# Side-chain requirements for a minibinder to an integron gene cassette protein

An acidic surface interspersed with exposed hydrophobic groups poses a chemical problem: a binder must cover the nonpolar atoms without stripping nearby carboxylates of water and leaving them unpaired. The target here, a bacterial integron gene cassette protein, presents such a site to a 92-residue helical minibinder. All structures and binding effects described, however plausible, are computed rather than measured.

Target sequence: MNYKVKLSLIVRDVDKTCFCSGSKELNLPFAPFSGLRLHEEMQVYTLAAVGWADHEQCFYGSIEISEELLPDGDLIDMDFLVETAKSTGWVGFNKIHKAQV

Starting binder: SYEGLSEKEKKQIEKPVQFPLFLKGLPTFINAISGVPIETIRRLLKNLLKLFNKNYGLNKEEMEQIRELAKSLGNPDVLKIISDTLEEIEAQ

Predicted structure:
Amino acid sequence: MNYKVKLSLIVRDVDKTCFCSGSKELNLPFAPFSGLRLHEEMQVYTLAAVGWADHEQCFYGSIEISEELLPDGDLIDMDFLVETAKSTGWVGFNKIHKAQV
Amino acid sequence: SYEGLSEKEKKQIEKPVQFPLFLKGLPTFINAISGVPIETIRRLLKNLLKLFNKNYGLNKEEMEQIRELAKSLGNPDVLKIISDTLEEIEAQ
């Protein structure tokens, strides 16, 4: 028995002034839970929020990642995070949204 | 118990899963970005390796495996970018 899981990946800039989001659908042999580490080929994502939508018979989960300034001064930027996600089947990231004030 | 482990110790437990996945996915990622300008490829690969190393902690043998994989792909520009980045990581 597999559980249908719809995931949202939210990518924020370093200053938290904007974000974009993508989605991915997968099936798990167990119910997802907050803190679950999803090992993909290029990244490890940690589920933050998890919910069950009874009318859709699926789980919803969210993941948040952000731009990161490395110790040597290099910036892990939004373009990189998005391209990495797309390389493993995440879709979307079509619009940059402003963070609420 | 797991709760008592340091972040470093937790990463050590996960390493046997993470590295093979990275090696499997790297050629596909490189192929997916092959159509963009070389400066963009440089930035993406540099960021990929640096971020992976920050989270994983590559050892010398693993760096050599990445180098050999990059060599096998037959793209001198990609090999140079990966090699230079790994040398930078080693120097830290």

Each candidate is made from, and compared with, the reference, meaning the best design so far. Mutations always refer to the binder.

## The two contact helices

The complex between the target and the N47D variant is predicted to be about as tight as that of the reference, so the starting design stays. Binder Asn47, in helix 2, hydrogen-bonds to the backbone of target Leu75. Aspartate loses that bond and places its charge near target Asp74, but still rests against target Ile76 and Phe80, which may explain the tolerance.

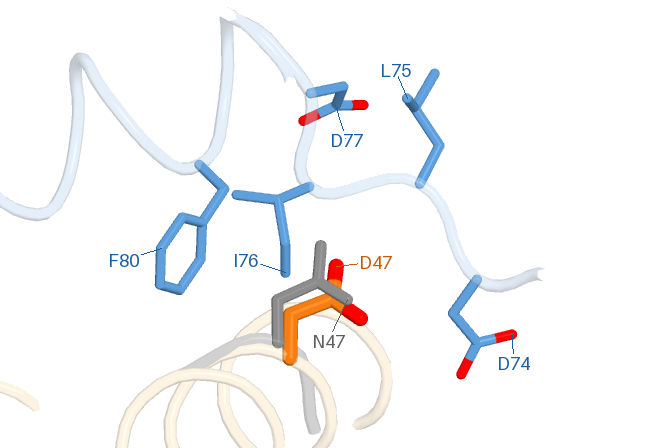
N47D near target Asp74, Leu75, Ile76 and Phe80, with the old side chain gray, the new one orange and target residues blue. In every panel, a dashed line is a polar contact in that particular model; the text goes by what most predictions agree on, which may be fewer bonds.

The K24A variant is expected to bind far more tightly and becomes the reference. Binder Lys24, in helix 1, only grazes target Glu41, and alanine makes no lasting contact. Nearby, binder Leu21 leaves target Glu41, while binder Gln18 trades packing on target His39 for hydrogen bonds to that residue and the target Glu40 backbone. Removing the long lysine may let the helix settle more favorably.

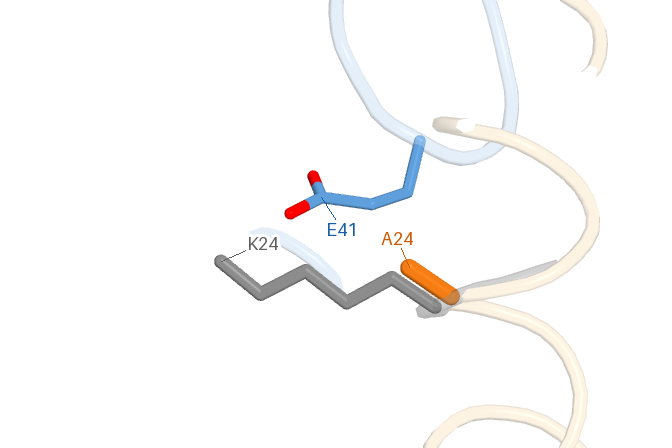
K24A beside target Glu41.

Assessed together, L44A and K46G give a binder predicted to underperform the reference. Alanine scarcely reaches target Phe80, which leucine covers, and glycine forfeits the salt bridge to target Asp74. Packing also thins at binder Phe29, Leu51 and Lys54. Either truncation could be responsible, and glycine may additionally loosen helix 2.

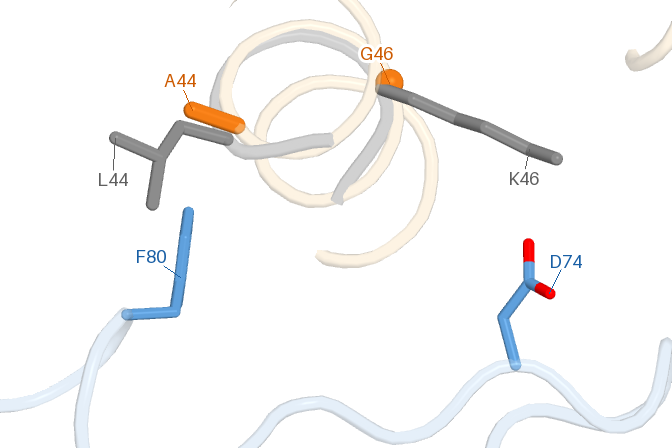
L44A and K46G with target Asp74 and Phe80.

For F29T, the model expects binding to fall sharply. Binder Phe29, in helix 1, spans target Met42, Glu83, Thr84 and Ser87, a surface probably too broad for threonine. The variant cannot be placed reliably on the target, so its contacts are unknown.

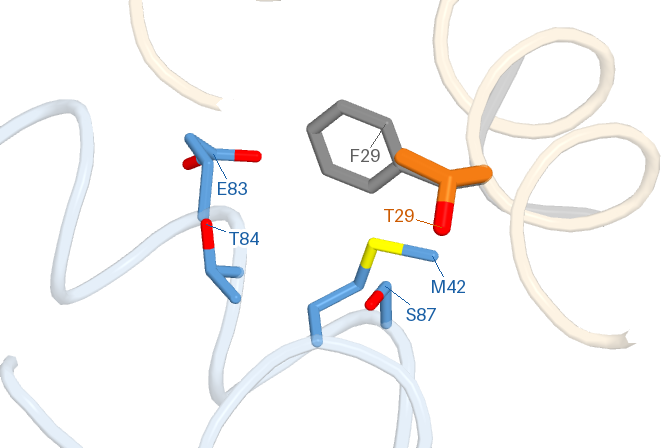
F29T with target Met42, Glu83, Thr84 and Ser87.

## The acidic segment and target Ile76

The Q92N complex is modelled as roughly equal in strength to the reference, which is retained. The binder's terminal glutamine only brushes target Asp72, and asparagine finds no stable partner, so little appears to be at stake.

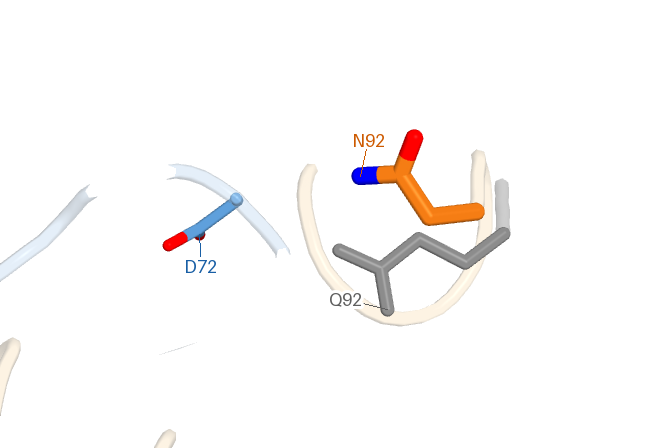
Q92N beside target Asp72.

The N47Q variant should, by prediction, bind more tightly than the reference, and it is carried forward. Glutamine preserves the bond to the target Leu75 backbone and the packing on target Ile76 and Phe80, and adds a hydrogen bond to target Asp77. Its extra methylene plausibly supplies the reach. The gain comes despite binder Glu88 approaching the like charge of target Asp74.

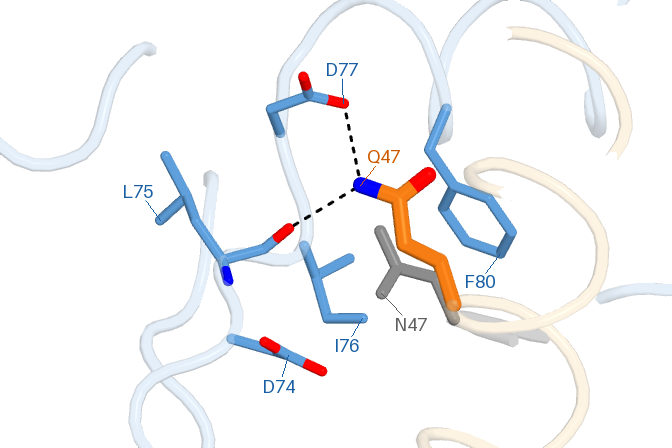
N47Q with target Leu75, Ile76, Asp77 and Phe80.

With K46R, the binder is computed to perform like the reference, and the mutation is not adopted. Arginine turns a marginal contact with target Asp74 into a salt bridge. Competition from water may leave this ion pair with little net value.

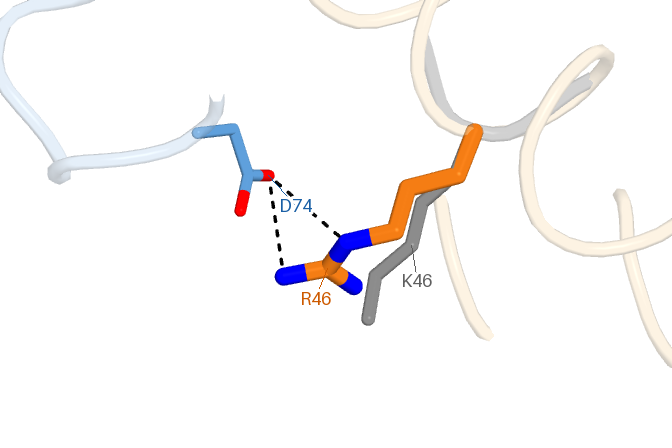
K46R beside target Asp74.

For L51I, the model expects binding to fall. Both isomers lie against target Ile76 and Phe80, and the variant even gains packing elsewhere, so the contacts do not explain the loss. A β-branched side chain may suit helix 2 less well.

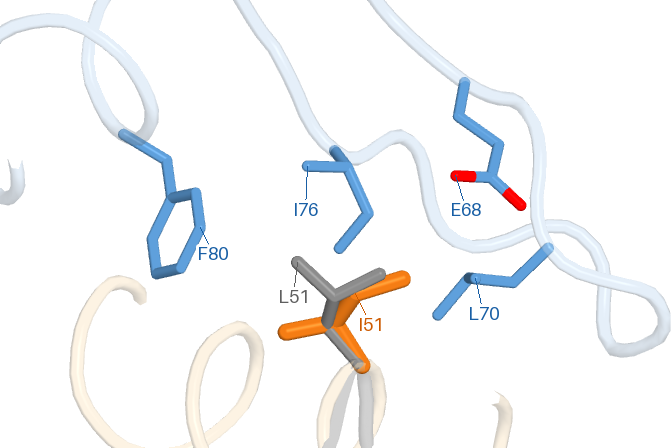
L51I with target Glu68, Leu70, Ile76 and Phe80.

## The target's His39 strand and adjoining loop

The complex carrying Q18A and N59T is predicted to be less tight than the reference. Binder Gln18 hydrogen-bonds to target His39 and the Glu40 backbone and leans on target Val44, whereas alanine keeps only a faint contact with His39. Binder position 59 lies in a loop and has no persistent target contact in either form. Q18A is thus the likelier cause, although it is not isolated.

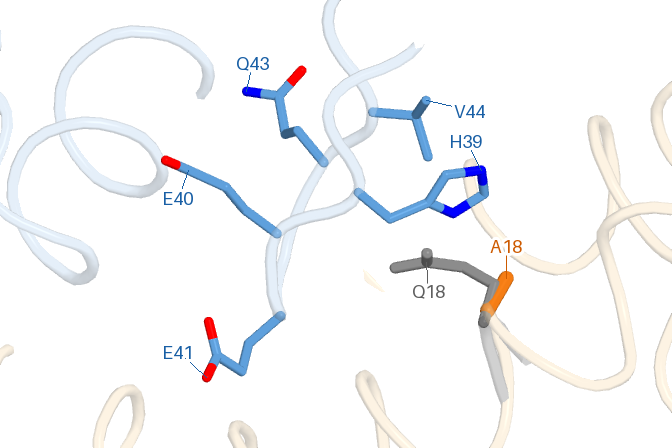
Q18A with target His39, Glu40 and Val44.

The variant with Q18Y and G25R is expected to bind far less tightly than the reference. Tyrosine lies against target His39 and Val44 and bonds to the target Gln43 backbone, but both glutamine hydrogen bonds disappear. Arginine forms a salt bridge with target Glu41, where glycine only skims the loop, and binder Phe29 loses target Glu83. The added bulk may displace helix 1, though neither mutation can be blamed alone.

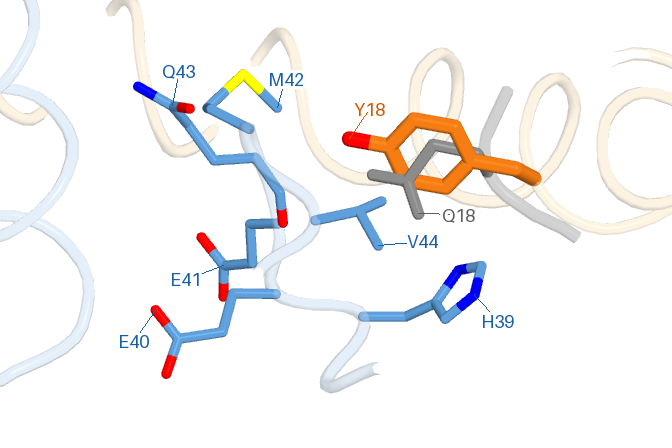
Q18Y with target His39, Glu40, Gln43 and Val44.

## The surface around target Phe80 and Met42

Assessed as a pair, L44F and K46R give a binder predicted to outperform the reference, and both are carried forward. Leucine at binder position 44 meets only target Phe80, while phenylalanine also covers target Asp79 and Glu83. Arginine pairs with target Asp74, and binder Gln47 shifts its backbone partner from target Leu75 to Asp77, although binder Phe29 and Leu51 each shed some packing. Because K46R alone is neutral on the same reference, the broad ring probably drives the gain, possibly with help from arginine.

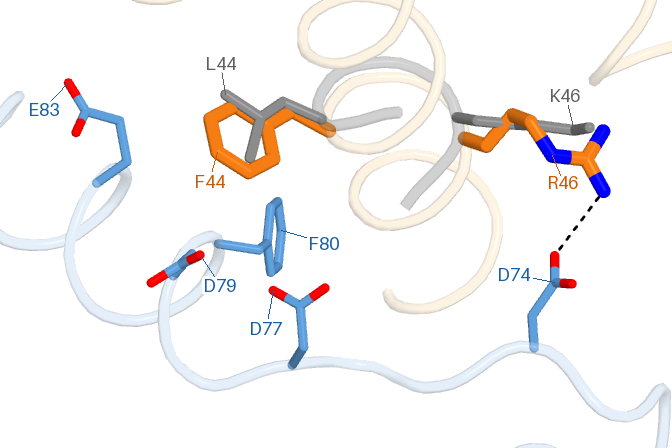
L44F and K46R with target Asp74, Asp79, Phe80 and Glu83.

For L51I on this new reference, the model again expects binding to fall. Isoleucine touches target Ile76 and Phe80, where leucine now touches only Ile76, and the backbone bond from binder Gln47 returns to target Leu75. A loss in both backgrounds suggests that side-chain shape or helix preference matters more here than added contact.

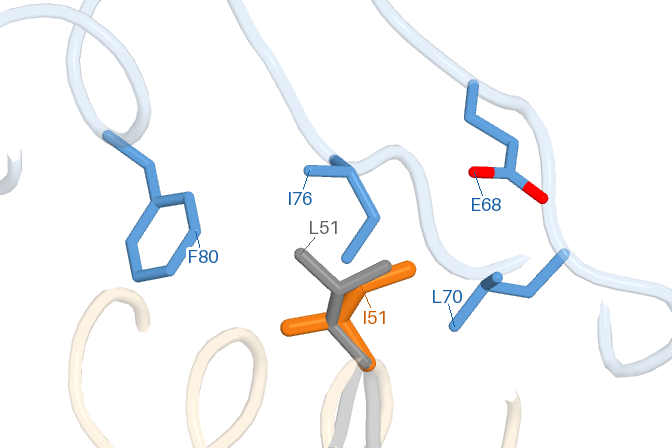
L51I among target Glu68, Leu70, Ile76 and Phe80.

The complex carrying L21D and F22Y is computed to be far weaker than the reference. In helix 1, binder Leu21 rests on target His39 and binder Phe22 on target Met42. Aspartate loses its hold on the target, and tyrosine only grazes target Glu41 and Met42. Both mutations add polarity at hydrophobic contacts, a plausible cost, but their shares cannot be separated.

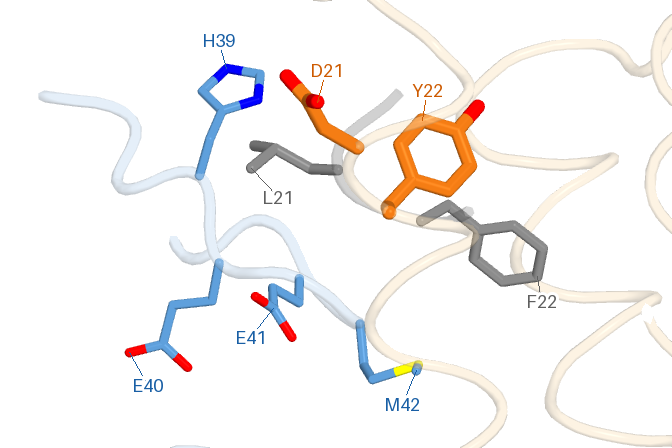
L21D and F22Y with target His39, Glu41 and Met42.

The L48Y variant should, according to the model, bind far less tightly than the reference. Both side chains contact target Met42 and Phe80 from helix 2, so the partners alone give no explanation. Tyrosine may be too large for this space or may bury an unpaired hydroxyl.

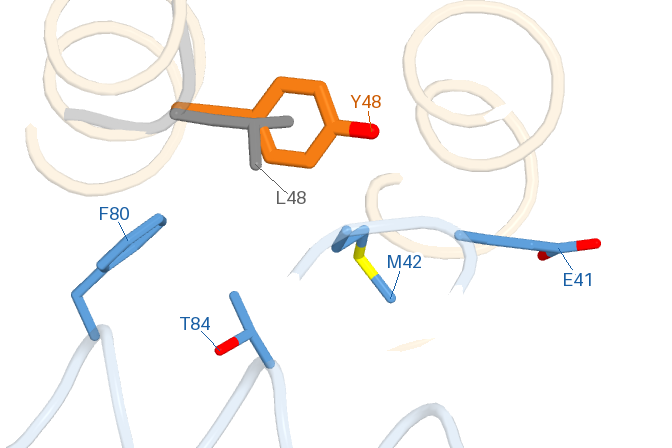
L48Y with target Glu41, Met42, Phe80 and Thr84.

With Q47F, the binder is predicted to underperform the reference by a wide margin. The ring lies across target Asp74, Leu75, Ile76 and Phe80, but cannot replace the hydrogen bonds from glutamine to the side chain and backbone of target Asp77. Binder Leu51 also loses target Ile76. Covering this polar segment with a bulky nonpolar group is probably costly.

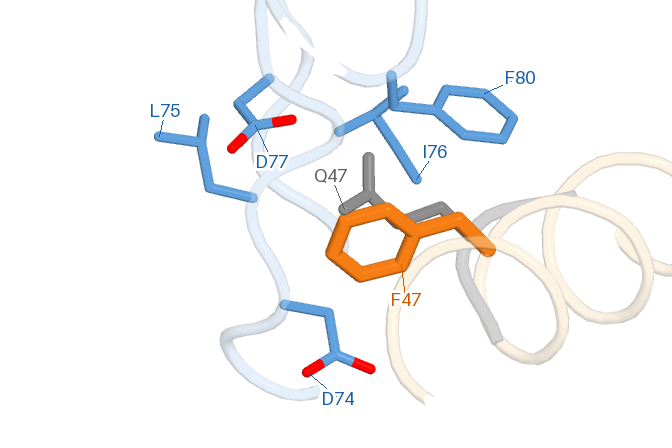
Q47F with target Asp74, Leu75, Ile76, Asp77 and Phe80.

For F44I, the model expects binding to fall. Isoleucine keeps target Phe80 but no longer reaches target Asp79 or Glu83. Since binder Arg46 is unchanged, this candidate supports a contribution from the phenylalanine itself.

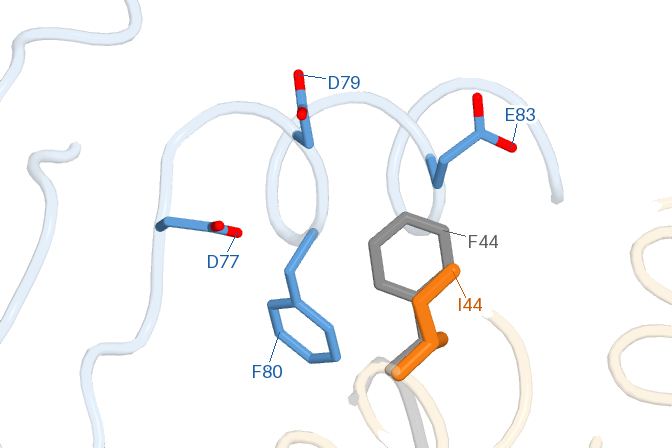
F44I with target Asp79, Phe80 and Glu83.

## Along binder helix 1

The complex carrying Q18S and I33Y is predicted to be far less tight than the reference. Serine retains a hydrogen bond to target His39 but loses the target Glu40 backbone and Val44. Tyrosine keeps isoleucine's contact with target Glu83 and adds a hydrogen bond to it, while binder Phe29 shifts from target Glu83 to Ser87. Short reach at the first position, crowding at the second, or both could account for the loss.

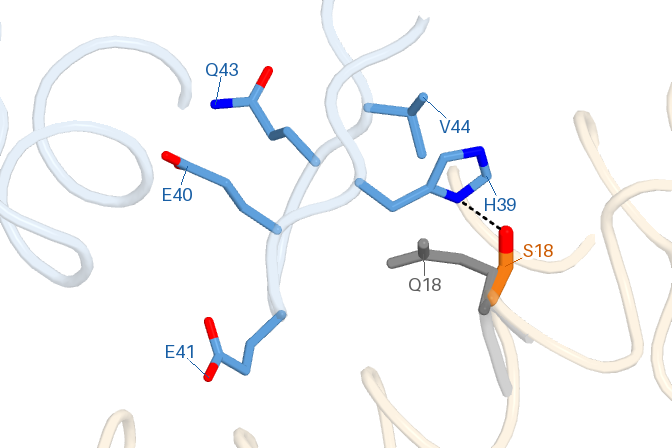
Q18S with target His39, Glu40 and Val44.

The L21G variant is expected to bind far less tightly than the reference. Glycine gives up the packing on target His39 and only skims target Glu41 and Met42. Binder Gln18, one turn away, also loses both hydrogen bonds. Leucine may therefore brace this polar contact, and glycine may also destabilize the helix.

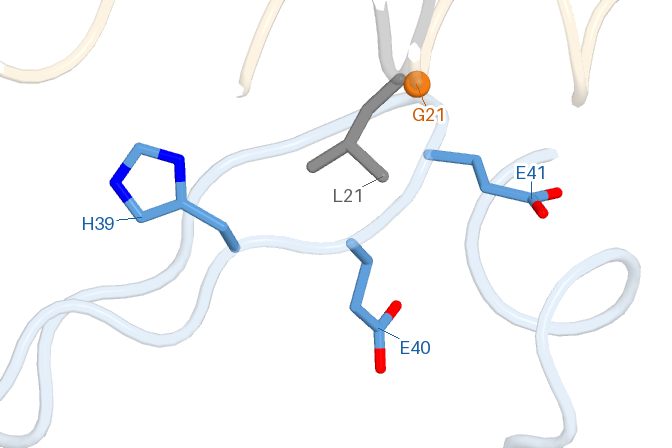
L21G with target His39, Glu40 and Glu41.

## The complete interface

The best design carries K24A, L44F, K46R and N47Q. Its interface is modelled with confidence, and it is predicted to bind far better than the starting design.

Final binder: SYEGLSEKEKKQIEKPVQFPLFLAGLPTFINAISGVPIETIRRFLRQLLKLFNKNYGLNKEEMEQIRELAKSLGNPDVLKIISDTLEEIEAQ

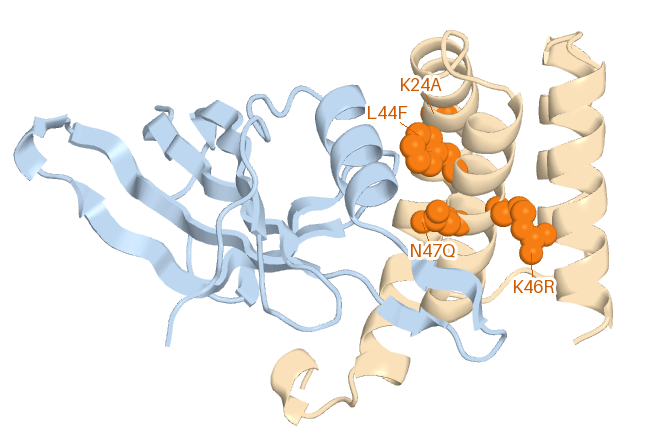
The final complex, with the target pale blue, the binder pale orange and the side chains that differ from the start as orange spheres.

The predictions favor a hydrophobic center built on target Met42, Ile76 and Phe80. The binder serves it best with phenylalanine at positions 29 and 44 and leucine at 48 and 51, alongside Phe22. Two binder glutamines secure the polar margins: Gln18, supported by Leu21, bonds to target His39 and the Glu40 backbone, and Gln47 bonds to target Asp77. Alanine is preferred to lysine at binder position 24.

Around this center, binder Arg43, Arg46, Lys50 and Lys54 pair with target carboxylates, and binder Glu14 with target Arg37. Of these positions only 46 is varied, and there lysine and arginine perform alike. The predictions disfavor trimming the hydrophobic contacts, isoleucine at binder positions 44 or 51, phenylalanine at 47 and tyrosine at 48. They favor added contact where the existing packing and hydrogen bonding largely survive.